Tuning a nanobody against a bacterial UPF0175 family protein

The target is a bacterial UPF0175 family protein, possibly one domain of it: MKTSLVLEIPESLKAALESAGYSSADLSQEALRQLAVSLYRRKVLTLSQSAHLAHMSLWEFIPYLAQQGIDIVDYEPEELEHDLRAIAWSTKSREQL

The starting nanobody is: EVQLVESGGGLVQPGGSLRLSCVGSGRTSSIKSTGWYRQAPGQEPEFLARIFPNAPPIYADSVKGRFTISRDLAKSTVYLQMDYLKPEDTAVYYCNAGLKRPGDEAWGQGTQVTVSS

Predicted starting complex, target first:
């Protein structure tokens, strides 16, 4: 089940955002991505929970965090980070075969 | 459903270039992002690059400045231009599409790149 959030953007900013290439759907997706990054950085959500909020697989989310300046090695043990990548890869390989 | 097929791999000398293609078919409108990964024998998979709509691409530090990701939306194709190739770039290269449904994704079957003198 989902909880809905409403984001209100001042009308005066709508034209600037549209000229920068952001539709309403783009803004909603970007808001979720940035919220997920923020909650992960603040250790409110786990890696998997944050990826889910961002609508990303772990394979998408881990490099996305790195782009945001967040290396999961600083938040997760190196062995766990290694295992998470290996598990995700193995699972996808089985599903694809 | 989304299917991805990689192509453009092959044998190249050190310092050479290759361009990989990832052609999507099926429900390609469900693709939110496309990325490239590689895996050499006995190694862990490695993230290389990912492209998003309306955002700059992201690159792993190990390939910044040498690899460039791009796309042609009309052909439903994402490219990886690889320049200044080194023997350590030898691997099977895979593309991955992140899909609209949370956590959902598709993988290609891979294309072999071999860099040897």
């Amino acid at each position: 089940m989902k909880t809905s959030l409403v984001l209100e953007i001042p009308e005066s900013l709508k034209a600037a955002l549209e000229s920068a290439g952001y539709s309403s759907a783009d803004l909603s997706q970007e808001a979720l991505r940035q919220l997920a990054v923020s909650l992960y950085r603040r250790k409110v959500l786990t890696l998997s929970q944050s990826a889910h909020l961002a609508h990303m697989s772990l394979w998408e989310f881990i490099p996305y965090l790195a782009q945001q300046g967040i290396d999961i090695v600083d938040y997760e043990p190196e062995e766990l980070e290694h295992d998470l990548r290996a598990i995700a890869w193995s699972t996808k390989s089985r599903e694809q075969l | 459903e989304v299917q991805l097929v990689e192509s453009g791999g092959g044998l190249v000398q050190p310092g050479g270039s290759l361009r990989l293609s990832c052609v999507g078919s099926g429900r390609t409108s469900s693709i939110k992002s496309t990325g490239w990964y590689r895996q050499a024998p006995g190694q862990e998979p490695e993230f290389l690059a990912r492209i998003f709509p309306n955002a700059p691409p992201i690159y792993a530090d190990s390939v910044k400045g040498r690899f460039t990701i791009s796309r042609d939306l009309a052909k439903s194709t994402v490219y990886l231009q690889m320049d200044y190739l080194k023997p350590e770039d030898t691997a099977v290269y895979y593309c991955n599409a992140g899909l609209k449904r949370p956590g959902d994704e598709a993988w290609g079957q891979g294309t072999q790149v071999t860099v040897s003198s």

The site is a mostly helical surface that includes the target's R33, the stretch from H55 to Q67, and H82 to Q96. Nanobody residues are numbered sequentially along the chain. All structures here are models, so every effect on binding is a prediction, not a measurement. The starting nanobody, our first lead, has no reliable bound position.

The mutant G98T+G103N+A106Y, all in CDR3, is predicted to bind more weakly. Neither it nor the starting design docks convincingly, so contacts cannot explain the difference, and the changes are dropped.

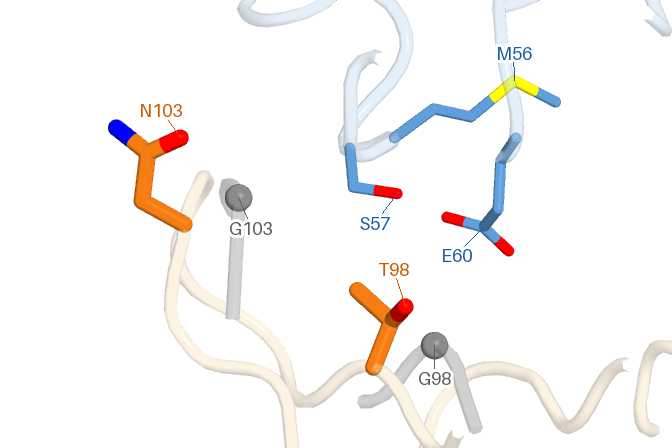
G103N and G98T near target M56, S57 and E60, with old side chains gray, new ones orange and target residues blue. Each close-up shows one of several predicted models, with close polar atoms joined by dashes; the text counts only contacts that most of the models share.

With N54Y+G103D, predicted binding stays about the same. A tyrosine in CDR2 and an aspartate in CDR3 still leave the nanobody without a settled position, so the starting design remains the current lead.

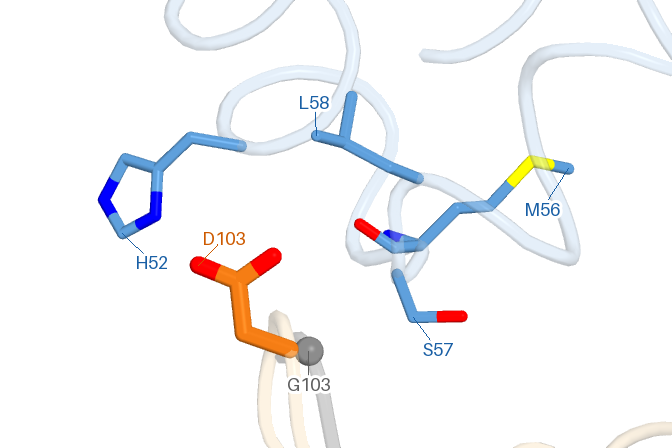
G103D near target H52, M56, S57 and L58.

K32N+R101S+D104N is predicted to bind more tightly and becomes the current lead. A defined complex now appears. In CDR1, N32 hydrogen-bonds to the target's R33 and E60. In CDR3, S101 makes no consistent contact and N104 grazes target H55. An amide can both donate and accept hydrogen bonds, which may suit a spot between opposite charges better than lysine does, but the three changes share the credit.

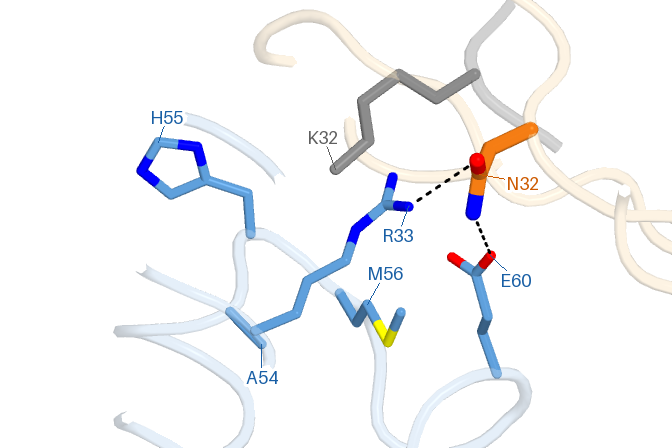
K32N near target R33, H55, M56 and E60.

I58T+G103D is also predicted to bind more tightly, and both changes are kept. In CDR2, I58 rests against target P63 and A66, whereas the smaller T58 only brushes these and Q67. Position 103, previously without a steady contact, now hydrogen-bonds through its backbone to target H55. Nanobody S101 also bonds to and packs against H55, and A55 meets target Q67, while hydrogen bonds from E44 to target H82 and P56 to target Q67 disappear. Replacing a flexible glycine may steady CDR3, though its effect cannot be separated from that of I58T.

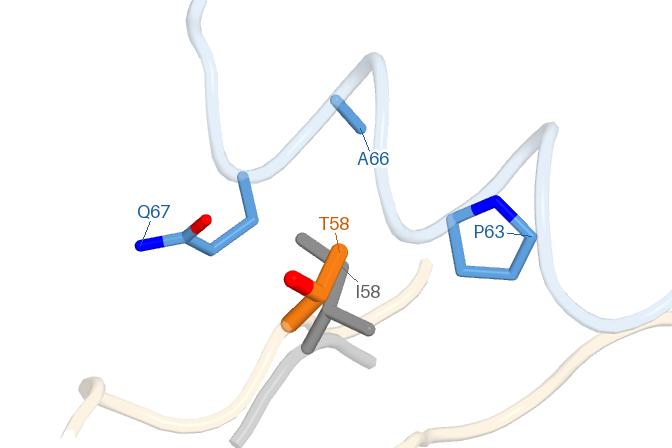
I58T near target P63, A66 and Q67.

S101R+E105Q is predicted to bind much more weakly, and the current lead stands. In the lead, S101 sits against target H55 and E105 hydrogen-bonds to target S57, but the mutant has no dependable pose. Arginine may be too bulky here, or glutamine a poorer acceptor than glutamate for the serine hydroxyl.

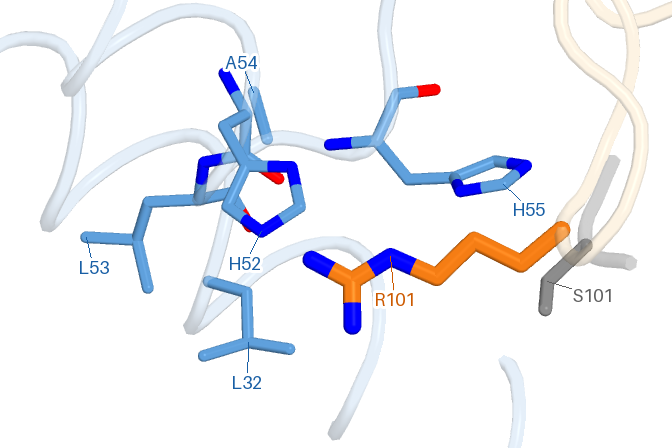
S101R, overlaid on the earlier pose, near target H52, A54 and H55.

For G98N+L99F, the prediction is much weaker binding, with no reliable complex. The original CDR3 residues only skim target E60, and L99 also H55, so lost contacts explain little. Larger side chains might crowd the loop or alter its shape.

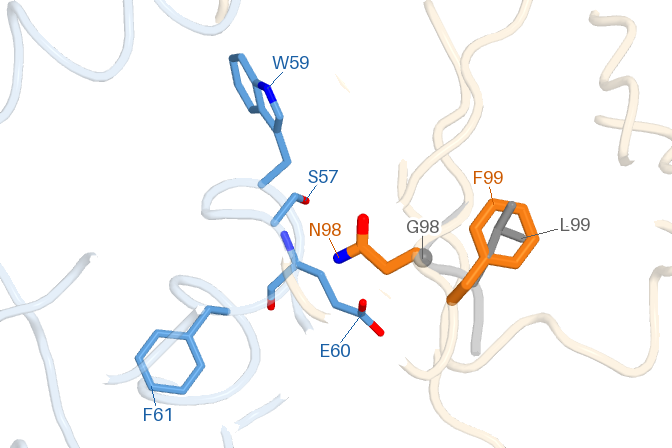
G98N and L99F, overlaid on the earlier pose, near target S57, W59 and E60.

D103W+E105Y is likewise predicted to bind far more weakly. Two acidic residues that hydrogen-bond to target H55 and S57 become large aromatics, and the model no longer places the nanobody with confidence. This polar edge may not accommodate such rings.

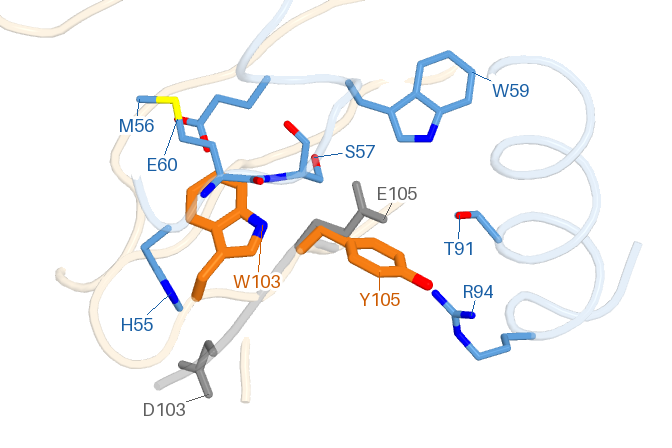
D103W and E105Y, overlaid on the earlier pose, near target H55, S57 and W59.

The mutant S33I+N96M+P102L is predicted to bind much more weakly, and its docking is uncertain. In the current lead, S33 of CDR1 hydrogen-bonds to target E60, while N96 and P102 lightly touch target W59 and H55, respectively. Isoleucine has no hydroxyl to offer the carboxylate, a plausible cost among the three changes.

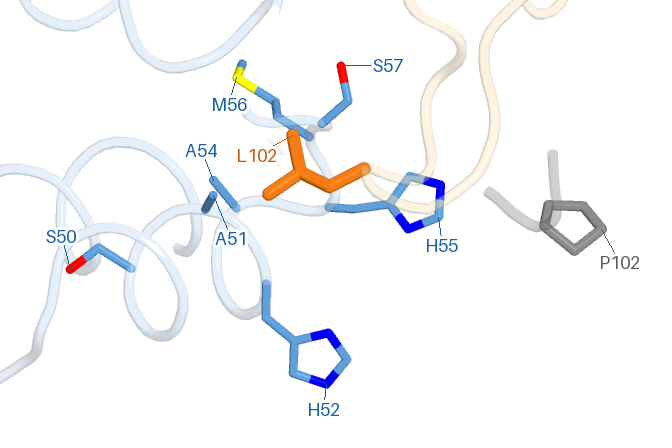
P102L, overlaid on the earlier pose, near target H52, H55 and S57.

Predicted binding is far weaker for K100E+D103H, which also lacks a clear pose. The lead's K100 just reaches target Q29 and H55, and D103 bonds to H55 through its backbone. Histidine could in principle keep that bond, so altered loop shape or charge may be responsible.

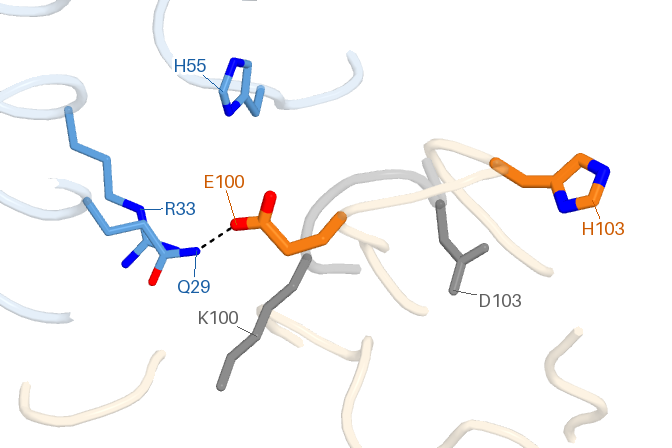
K100E and D103H near target Q29, R33 and H55.

N32D+S101R+D103G is predicted to bind much more weakly, with no settled complex. Aspartate cannot donate a hydrogen bond as N32 can, and would put negative charge near target E60. The other two changes undo substitutions at the CDR3 positions that hold target H55, so several causes are possible.

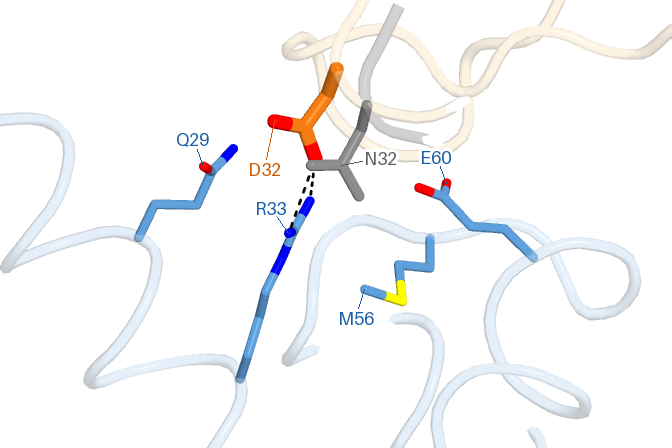
N32D near target Q29, R33, M56 and E60.

With S33R+P56L, the nanobody is predicted to bind far more weakly and loses its defined position. In the lead, S33 bonds to target E60, and P56 of CDR2 grazes target Q67. Arginine complements glutamate in charge but may not fit where serine does, and losing the proline may loosen CDR2.

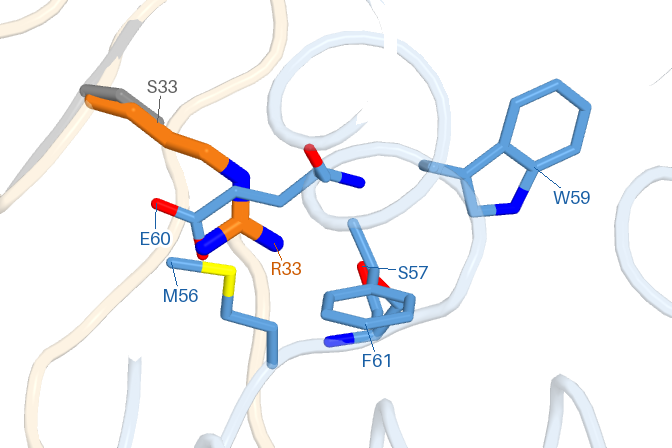
S33R, overlaid on the earlier pose, near target M56, W59 and E60.

N32R+F52K+E105G is predicted to bind much more weakly, again without a trustworthy pose. It replaces three interacting residues: N32, bonded to target R33 and E60; F52 of CDR2, lying against target E60, P63 and Y64; and E105, bonded to target S57. Lysine is probably a poor substitute for a ring on that largely nonpolar patch.

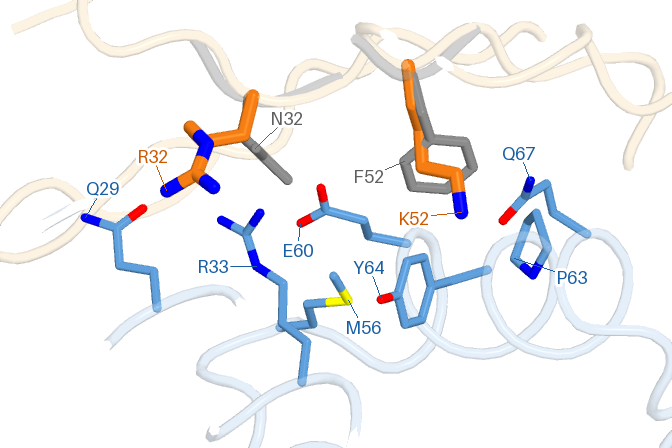
F52K and N32R, overlaid on the earlier pose, near target R33, E60, P63 and Y64.

R50L+D103E+N104T is predicted to bind far more weakly, and no clear complex forms. The lead's R50, in CDR2, lies against target E60 and P63, D103 bonds to H55, and N104 brushes S57. Leucine removes a positive charge beside the target's glutamate, which may matter more than the two milder changes.

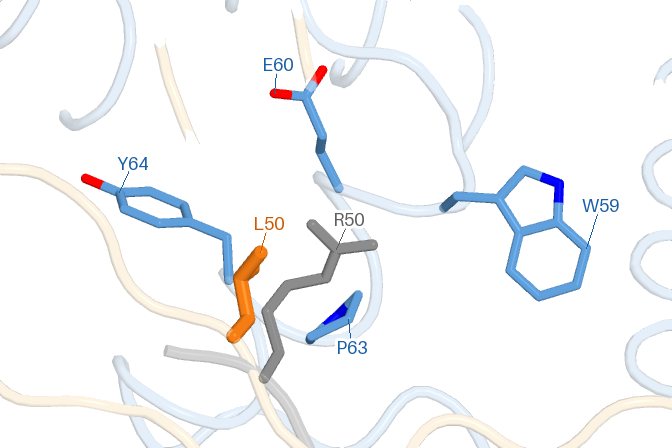
R50L near target W59, E60, P63 and Y64.

P53D+N54Y+P102V is predicted to bind much more tightly and becomes the current lead. Where N54 had no steady contact, Y54 packs against target R33, M56 and Y64 and hydrogen-bonds to E60. Position 53 stays out of contact, and V102 gives up proline's light touch on target H55. Nanobody R50 gains a hydrogen bond to the backbone of target W59, and A55 and P56 settle against target Y64 and Q67, respectively. In exchange, N32 loses its bond to target R33, F52 its packing on E60, and S101 its packing on H55.

Tyrosine, offering both a ring and a hydroxyl, is the likeliest contributor. Yet N54Y brought no predicted gain when paired with G103D in the starting design, so it may depend on the other changes.

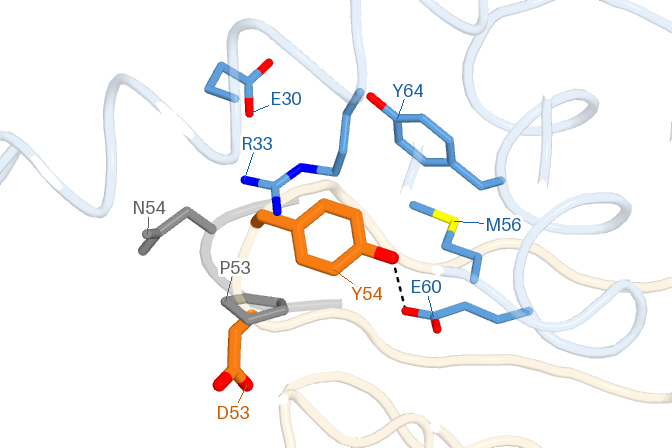
N54Y and P53D near target R33, M56, E60 and Y64, with the old binder overlaid on the new pose.

F52Y+Y54N+G98L is predicted to bind far more weakly than this lead, and its pose is unreliable. It removes the Y54 ring, adds a hydroxyl to F52 where it meets target P63 and Y64, and puts bulk where G98 skims target E60. The result fits an important role for Y54 without isolating it.

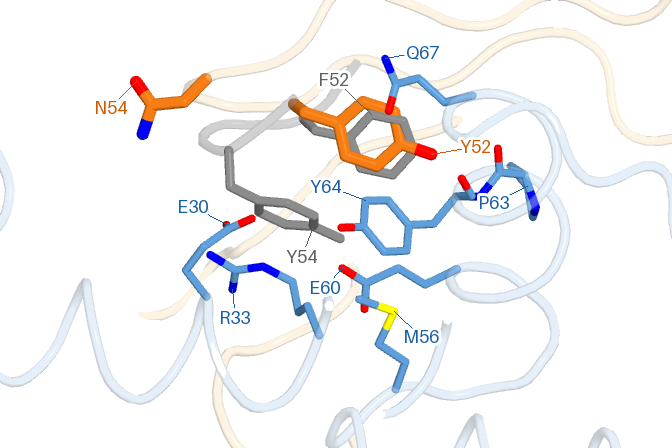
Y54N and F52Y, overlaid on the earlier pose, near target R33, M56, P63 and Y64.

S33Q+G98L+E105G is predicted to bind much more weakly, with no dependable docking. In the lead, S33 and E105 bond to and pack against target E60 and S57, respectively, while G98 lies just within reach of E60. Glycine cannot replace glutamate's side-chain contacts, and the other two changes may crowd E60.

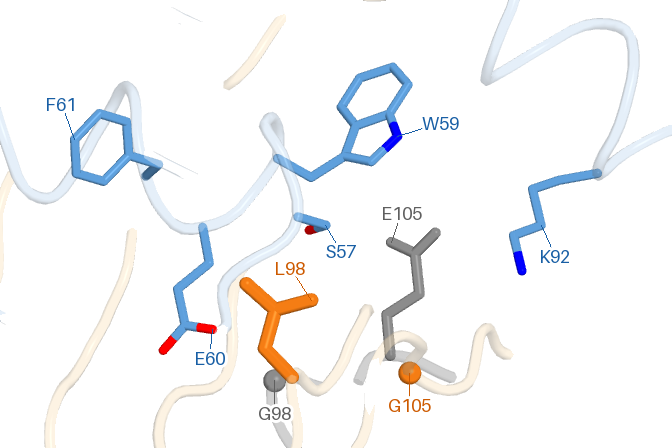
E105G and G98L, overlaid on the earlier pose, near target S57, W59 and E60.

The best design carries K32N+P53D+N54Y+I58T+R101S+P102V+G103D+D104N and is predicted to bind much more tightly than the start, through a confidently modeled interface: EVQLVESGGGLVQPGGSLRLSCVGSGRTSSINSTGWYRQAPGQEPEFLARIFDYAPPTYADSVKGRFTISRDLAKSTVYLQMDYLKPEDTAVYYCNAGLKSVDNEAWGQGTQVTVSS

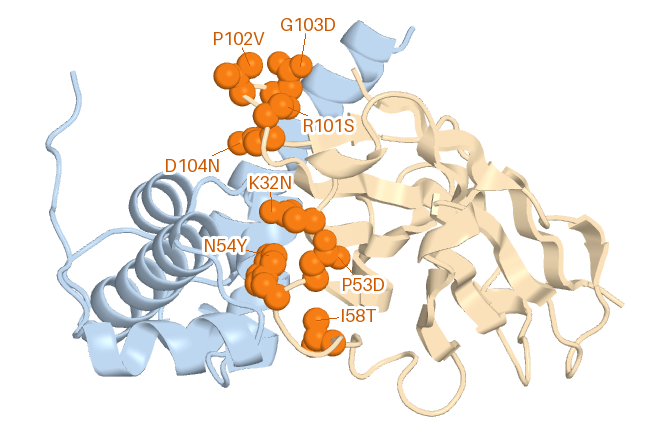
The whole complex, with the target pale blue, the nanobody pale orange and side chains that differ from the start as orange spheres.

For this target, the predictions favor a nanobody that surrounds E60 with hydrogen-bonding groups and covers the nearby nonpolar surface with rings. That means a small hydroxyl at S33, a long basic side chain at R50, and aromatics at F52 and Y54. The compact A55, P56 and T58 line target P63, Y64 and Q67. In CDR3, the predictions favor serine at 101 and aspartate at 103 near target H55, and glutamate at 105 for target S57.

The untouched framework supplies much of the remaining interface. Y37, P45 and W107 meet target W59, while Q39, P45, Y94 and W107 meet target W89. F47 covers target P63, and E44 rests on H82.

The predictions disfavor charge at nanobody position 32, anything larger than serine at 33 or glycine at 98, arginine at 101, and replacing E105. Because every mutant combines changes, these preferences are inferred from combinations and are not established for single residues.